# Designing a minibinder against a DUF559 domain

The site on this DUF559 domain-containing protein from the Parcubacteria group posed a mixed chemical problem. Its helices and strands carried many arginines and lysines, with hydrophobic side chains scattered among them. A binder had to cover the nonpolar surface without stranding those charges away from water or a partner. All structures and effects on binding described here were predicted, not measured, and may be mistaken.

Target sequence: MAKVFNKKEQIPIRKRLRNNITKSEMILWKYLKGSQMNGWKFRRQQGIGNYIVDFYCPDLKIVVEVDGLTHSEEVVFEKDEVRQEYLENLGLKVVRYNSQDIFYKINDVLEGLYNICLELSKANV

Starting minibinder, 86 residues: SVVEELKKQLKKFKKVLKEFQKVSNLNAEDKKFLEDMELLFDYAQDGYDDAEAGSYIAEEALQKQVDLLIAGRKEMEKVVEQKRQQ

Modelled complex:
């Protein structure tokens, strides 16, 4: 079986990483791993139902997703809404960040995420 | 298994990364590439450690990490070899 990256190896690795959702996920993980955000333990690539979510903190019941959207098609929006509704019906908070904000405004992303997580940690539900 | 392949590729990647880190006179593009490879290594190592501890990580996510490690290692080898030939 040909590896998935055989097609992508026609594009140099340096270009594949530029503005890549995978790189944005790696950057965000750098700041979430090891419980370094106020001791909250995040897991990555967690299966929840039929979905694989980018990051998940069980103690807070929060899912964090990284999107590559700068412009999106209507079909993509509908799939995201269905996915988000499913996760929310399980009692999970879902937050989304686009990769551009992670690349260029990571401190704003981290501050916003921290505040959401702090509010979740104070909730009695 | 993909976890065994990830372990194998991490070992190979780490060896070349250490050589790449020793290269002097990297241009700005290669310095950025080094930073990206350090990020990739830490990310993939964490993925291996989680999988080894029994934590769930989707198999396709682990395979993606394997493929990135292979591609990154080959590109790092090119830079290291170019500097040896100076």
């Amino acid at each position: 079986m040909a590896k998935v990256f055989n097609k992508k190896e026609q594009i140099p690795i340096r270009k594949r990483l530029r503005n890549n959702i995978t790189k944005s996920e790696m950057i965000l993980w750098k700041y979430l791993k090891g419980s370094q955000m106020n001791g909250w333990k995040f897991r990555r690539q967690q299966g929840i139902g039929n979905y694989i979510v980018d990051f998940y903190c069980p103690d807070l019941k929060i899912v964090v997703e990284v999107d590559g959207l700068t412009h999106s098609e209507e079909v993509v929006f509908e799939k995201d809404e269905v996915r988000q509704e499913y996760l929310e019906n399980l009692g999970l908070k879902v937050v989304r960040y686009n990769s551009q904000d992670i690349f260029y405004k990571i401190n704003d992303v981290l501050e916003g995420l921290y505040n959401i997580c702090l509010e979740l940690s104070k909730a009695n539900v | 298994s993909v976890v065994e392949e990830l372990k194998k590729q991490l070992k190979k990647f780490k060896k070349v990364l250490k050589e790449f880190q020793k290269v002097s006179n990297l241009n700005a593009e290669d310095k950025k590439f080094l930073e990206d490879m350090e990020l990739l290594f830490d990310y993939a190592q964490d993925g291996y450690d989680d999988a080894e501890a029994g934590s769930y990580i989707a198999e396709e996510a682990l395979q993606k990490q394997v493929d990135l490690l292979i591609a990154g290692r080959k590109e790092m080898e090119k830079v290291v070899e170019q500097k040896r030939q100076q």

## 1. I57R, K64G and D67T

The candidate carrying I57R, K64G and D67T ranked about level with the starting design, which remained the current lead. Binder Lys64, in helix 3, had packed against and hydrogen-bonded to target Thr22, and glycine did neither. Binder Ile57 and Asp67 had only grazed the target. A new salt bridge from binder Asp50 to target Arg44 may have offset the losses.

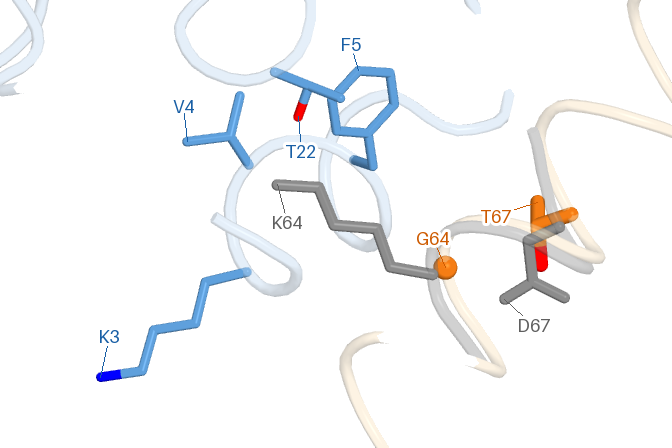
K64G and D67T near target Phe5 and Thr22, with old side chains in gray, new ones in orange and target residues in blue. These views use one predicted model apiece and draw its polar contacts as dashes; the discussion ignores those that don't recur across predictions.

## 2. K64T and E75Q

K64T with E75Q left predicted binding essentially unchanged and was not kept. The binder again let go of target Thr22. Further along helix 3, Gln75 still lay against target Ile13 but, being neutral, lost the salt bridge to target Arg14. Neither lost interaction appeared essential here.

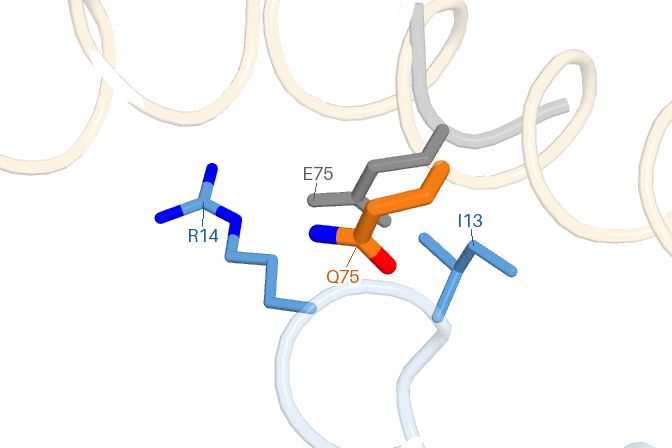
E75Q beside target Ile13 and Arg14.

## 3. D30R and M37E

With D30R and M37E, the modelled interface neither improved nor deteriorated, so the current lead stood. Reversing the charge at binder position 30, in helix 2, removed a salt bridge to target Arg14. Binder Met37 had only brushed target Leu17, and glutamate found no stable partner. The contacts did not explain why the losses were tolerated.

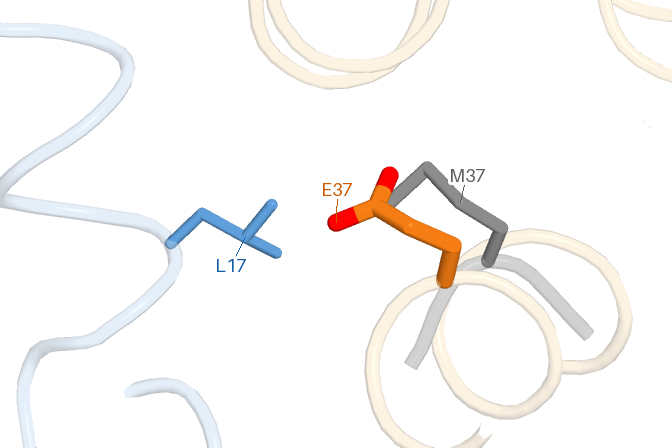
M37E beside target Leu17.

## 4. E29K and F33K

E29K and F33K came out roughly even with the current lead in the prediction and were dropped. Binder Phe33 had covered target Ile13 and Arg14, whereas neither lysine engaged this positively charged region. The binder shifted, and new polar contacts from its Asp46 and Asp50 to target Arg44 may have compensated.

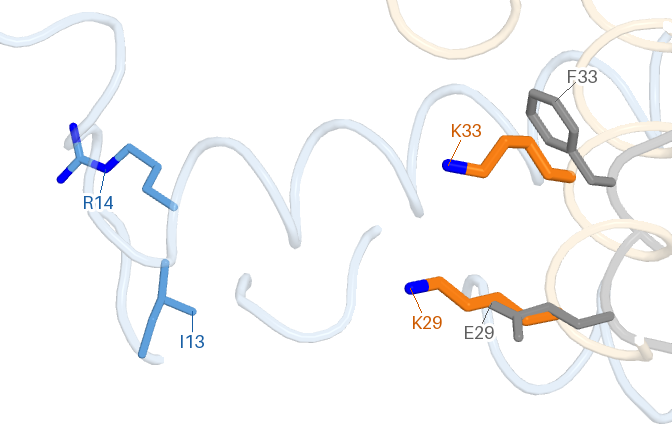
F33K and E29K near target Ile13 and Arg14.

## 5. D30W and D36Y

D30W plus D36Y was expected to leave affinity much the same and was not carried forward. The binder gave up its aspartates' salt bridges to target Arg14 and Lys23. Its Trp30 made little contact, but its Tyr36 lay across target Leu17, Lys23 and Met26 and hydrogen-bonded to the Leu17 backbone. Packing seemed to substitute for charge pairing.

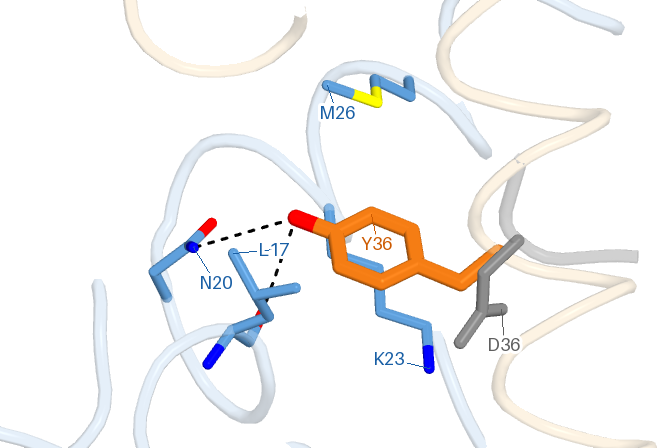
D36Y among target Leu17, Asn20, Lys23 and Met26.

## 6. F33L, Y43W and E60A

The candidate with F33L, Y43W and E60A was predicted to bind more tightly and became the current lead. In helix 2, binder Tyr43 had rested on target Met26, Trp29 and Arg44. The larger tryptophan kept that packing and the backbone hydrogen bond with Arg44, and also reached target Glu25, Gln45 and Phe55. Binder Leu33 touched Arg14 but no longer Ile13 on the target, while binder position 60 stayed peripheral. The broader ring was a plausible source of the gain, though it was not tested alone.

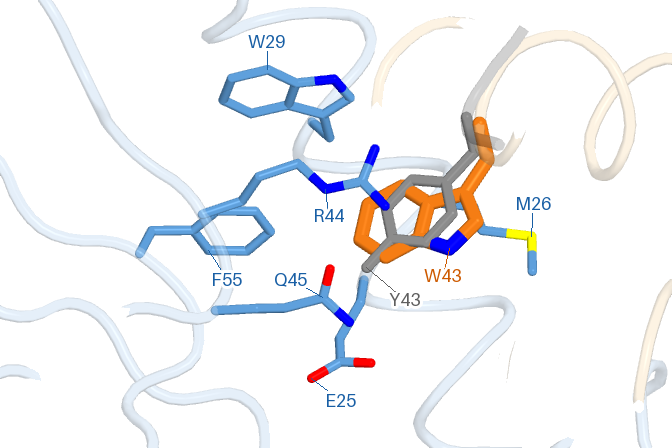
Y43W among target Glu25, Met26, Trp29, Arg44, Gln45 and Phe55.

## 7. W43Y, G47Q and Y56H

W43Y, G47Q and Y56H ranked far lower than the current lead and were discarded. Binder Tyr43 gave up the tryptophan's extra reach, and His56, in the binder's loop, lost the tyrosine's packing on target Arg43 and Gln46. Binder Gln47 placed a side chain against target Arg44 where glycine had none, possibly crowding it.

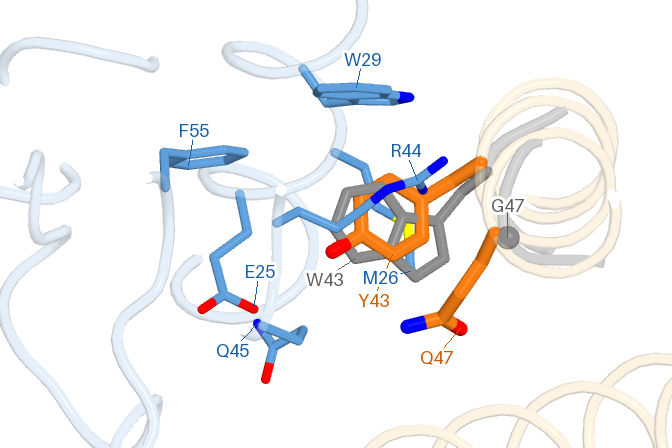
W43Y and G47Q with target Met26, Trp29, Arg44 and Gln45.

## 8. M37L and G47W

The modelled interface deteriorated sharply with M37L and G47W, and neither was kept. Binder position 37 stayed marginal. Binder Trp47 lay against target Arg44 and Gln45, but the pose moved, pulling binder Trp43 off Gln45 and binder Tyr56 off target Arg43 and Gln46. The added bulk may have acted as a wedge.

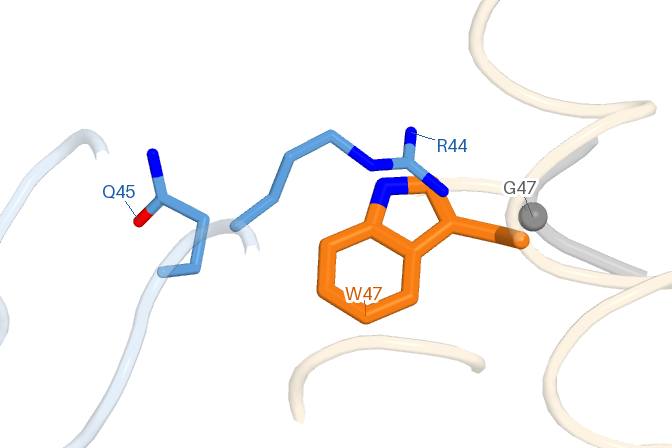
G47W beside target Arg44 and Gln45.

## 9. A58L and E75K

A58L with E75K was expected to reduce affinity greatly, leaving the current lead in place. In the binder's loop, Ala58 had packed against target Ile52 and shared a backbone-to-backbone hydrogen bond with target Gln45. Leucine lost that bond in a shifted pose. Binder Lys75 lost both Ile13 and Arg14 on the target, perhaps repelled by the arginine, and helix 2 also lost contacts with Arg14.

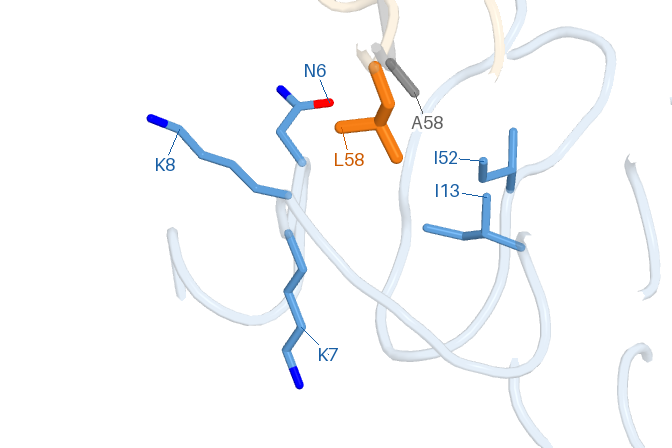
A58L near target Asn6, Ile13 and Ile52, with the old binder laid onto the new pose.

## 10. D46E and G47A

D46E and G47A came out far behind in the prediction and were set aside. Binder Glu46 preserved the hydrogen bond to target Trp29 and the salt bridge to target Lys33, while binder Ala47 only skimmed target Arg44. Binder Tyr56 slipped off target Arg43, but the contacts hardly explained so large a drop. This stretch of helix 2 may have had little room to spare.

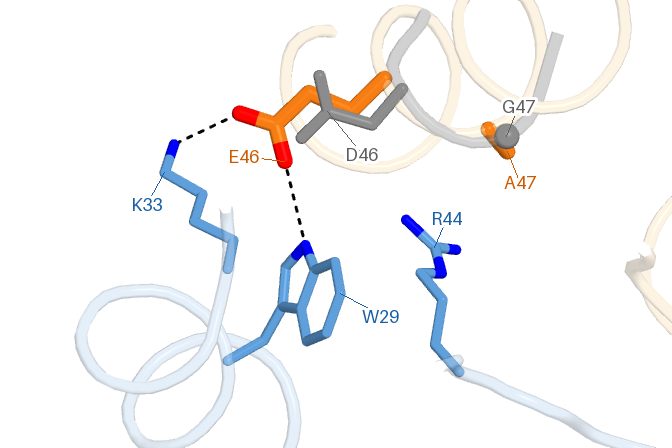
D46E and G47A with target Trp29, Lys33 and Arg44.

## 11. A61S and K64R

The A61S and K64R candidate was predicted to bind much more weakly and was not adopted. Binder Arg64 traded the hydrogen bond with target Thr22 for a salt bridge to target Glu25. Binder Ser61 still met target Gln45, but binder Trp43 lost its packing on Gln45 and target Phe55. Either mutation could have disturbed the fit around that ring.

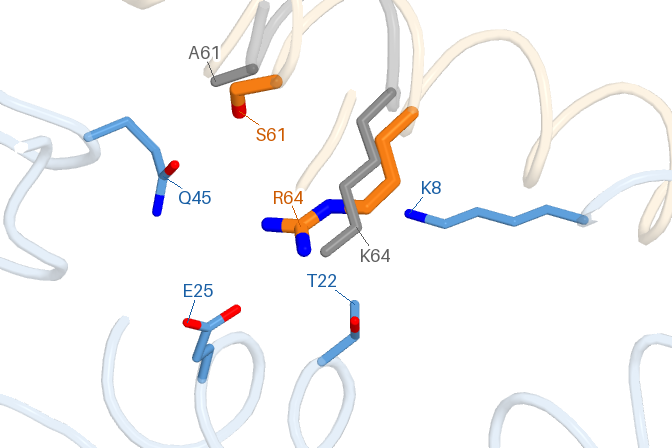
K64R and A61S with target Thr22, Glu25 and Gln45.

## 12. L33F, D46N and A61K

L33F, D46N and A61K together ranked far lower, and the current lead held. The binder could not be placed reliably, so its new contacts were unknown. Asparagine could not reproduce binder Asp46's salt bridge to target Lys33, and lysine would bring length and positive charge where binder Ala61 had sat against target Gln45. Either might have contributed.

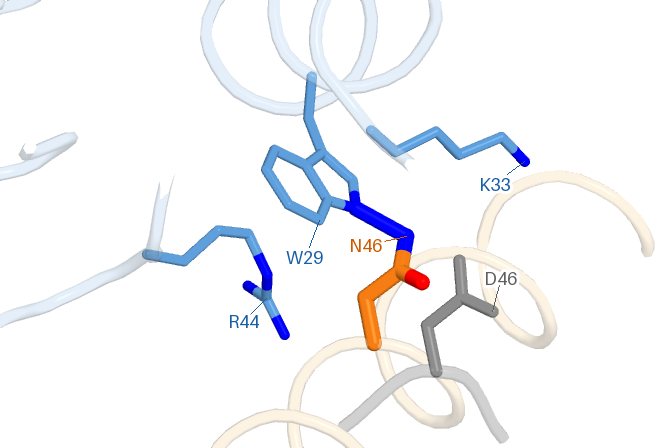
D46N with target Trp29, Lys33 and Arg44.

## 13. L40V, A58L and E75D

L40V, A58L and E75D were expected to reduce affinity and were not retained. Binder Val40 still touched target Met26. Binder Leu58 lost the backbone bond to target Gln45 and most of its contact with target Ile52. The shorter binder Asp75 settled on target Pro12 and Ile13, hydrogen-bonding to the latter's backbone, but no longer paired with target Arg14.

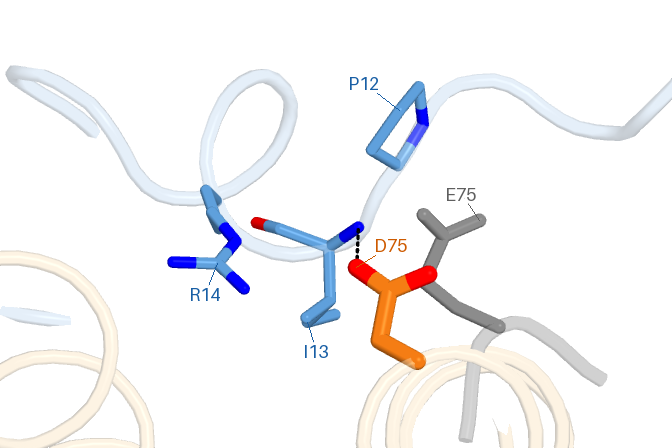
E75D beside target Pro12, Ile13 and Arg14.

## 14. L33F and Y56G

L33F and Y56G came out ahead in the prediction, and this candidate became the current lead. The restored binder Phe33 covered target Ile13 as well as Arg14. Binder Gly56 surrendered the tyrosine's packing on target Arg43 and Gln46, which was evidently dispensable here. The gain could have come from the aromatic cover, a more flexible loop, or both.

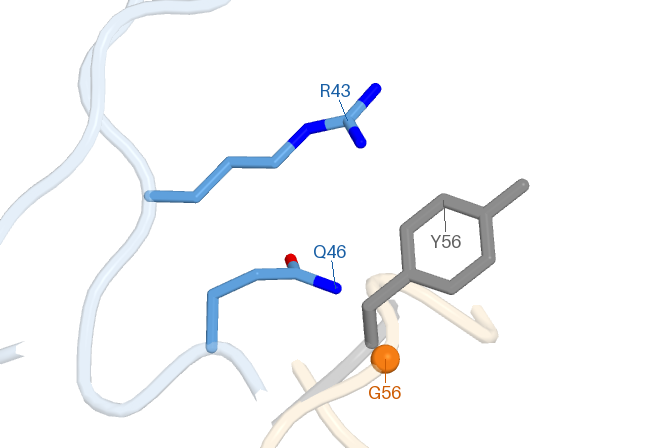
Y56G beside target Arg43 and Gln46.

## 15. L39F, L40V and E75Q

With L39F, L40V and E75Q the modelled interface deteriorated, and the mutations were dropped. Binder Phe39 spread from target Met26 onto Ile27 and Lys30, and binder Val40 met target Leu17 and Met26. Binder Gln75 lost the salt bridge to target Arg14. That loss had been tolerated in candidate 2, so the cause was uncertain, but wider packing did not guarantee a better prediction.

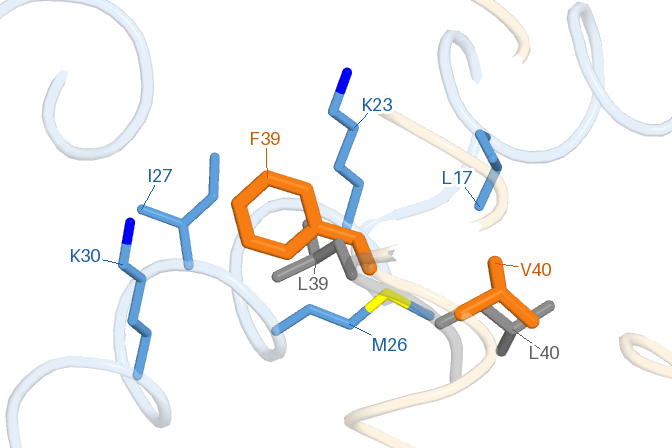
L39F and L40V with target Leu17, Met26, Ile27 and Lys30.

## 16. A61E and L68Q

A61E with L68Q was predicted to bind far more weakly and went no further. Binder Glu61 gained a salt bridge to target Arg44, and binder Gln68 leaned on target Ile13. However, binder Gln65 lost its hydrogen bond to Arg44, and binder Trp43 came off target Gln45. Partly burying two polar groups may have cost more than the new bridge repaid.

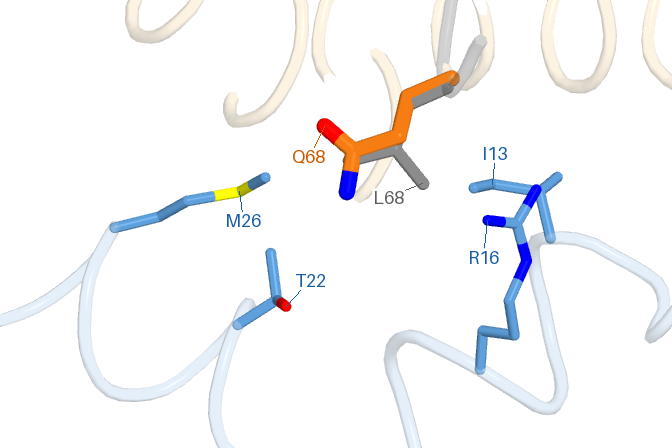
L68Q among target Ile13, Arg16, Thr22 and Met26.

## 17. W43F and K78A

W43F and K78A ranked higher, making this candidate the current lead. Binder Phe43 gave up target Glu25 and Gln45 but held target Met26, Trp29 and Arg44, along with the backbone hydrogen bond. Binder position 78 had no lasting target contact before or after. A compact ring may have seated better, or removing a lysine may have eased repulsion from the basic target.

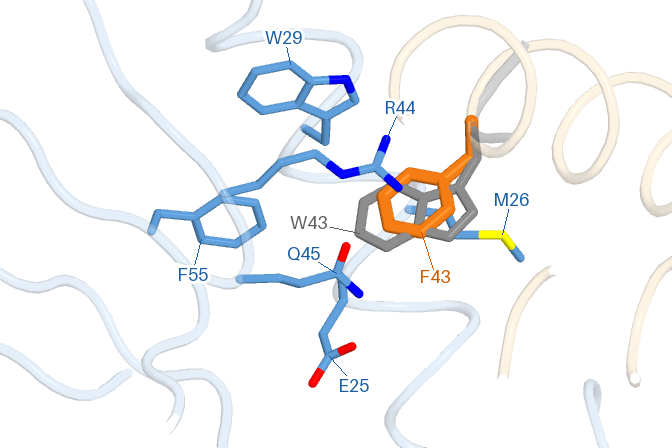
W43F among target Glu25, Met26, Trp29, Arg44 and Gln45.

## 18. A58L and E75Y

A58L and E75Y fell far behind in the prediction and were rejected. This time binder Leu58 kept both the backbone bond to target Gln45 and the packing on target Ile52. Binder Tyr75 lay on target Ile13 and Arg14, but replaced the Arg14 salt bridge with a hydrogen bond and lost the bond to the Ile13 backbone. Those losses or extra bulk in the loop may have been responsible.

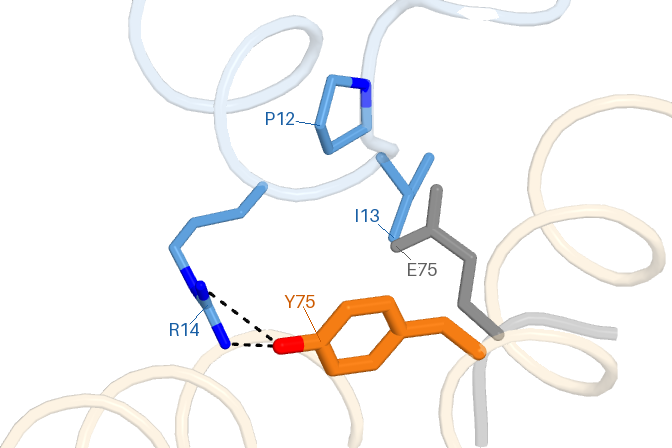
E75Y beside target Pro12, Ile13 and Arg14.

## The resulting design

Candidate 17 was the best overall, ranking far higher than the start with a confidently predicted interface. Its net mutations were Y43F, Y56G, E60A and K78A.

Final sequence: SVVEELKKQLKKFKKVLKEFQKVSNLNAEDKKFLEDMELLFDFAQDGYDDAEAGSGIAEAALQKQVDLLIAGRKEMEAVVEQKRQQ

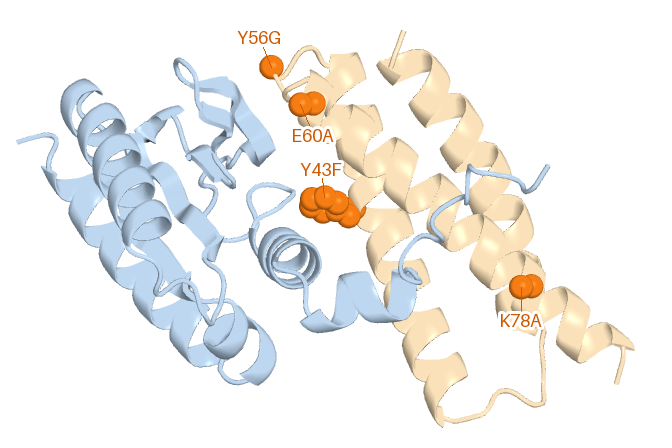
The whole final complex, with the target in pale blue, the binder in pale orange and side chains that differ from the start as orange spheres.

## What the target wanted from a binder

The predictions favored an aromatic ring at binder position 43 against target Met26, Trp29 and Arg44. In the best design this was phenylalanine, with binder Leu39 and Leu40 also covering Met26. Binder Phe33, Met37 and Leu68 formed another hydrophobic patch around target Ile13.

Acidic binder residues met the surrounding charges: Glu29, Asp30 and Glu75 paired with target Arg14, Asp36 with target Lys23, and Asp46 with target Lys33. Several such bridges were expendable in the starting design, but every later candidate that changed binder Asp46 or Glu75 ranked lower.

Facing the target's strands, the predictions favored small binder residues: Gly47 by target Arg44, Ala58 by target Gln45 and Ile52, and Ala61 by Gln45. Every candidate that enlarged one of these came out behind, although always alongside other mutations. The pattern favored avoiding extra bulk at all three and polar side chains at binder position 61, even where they offered a new contact.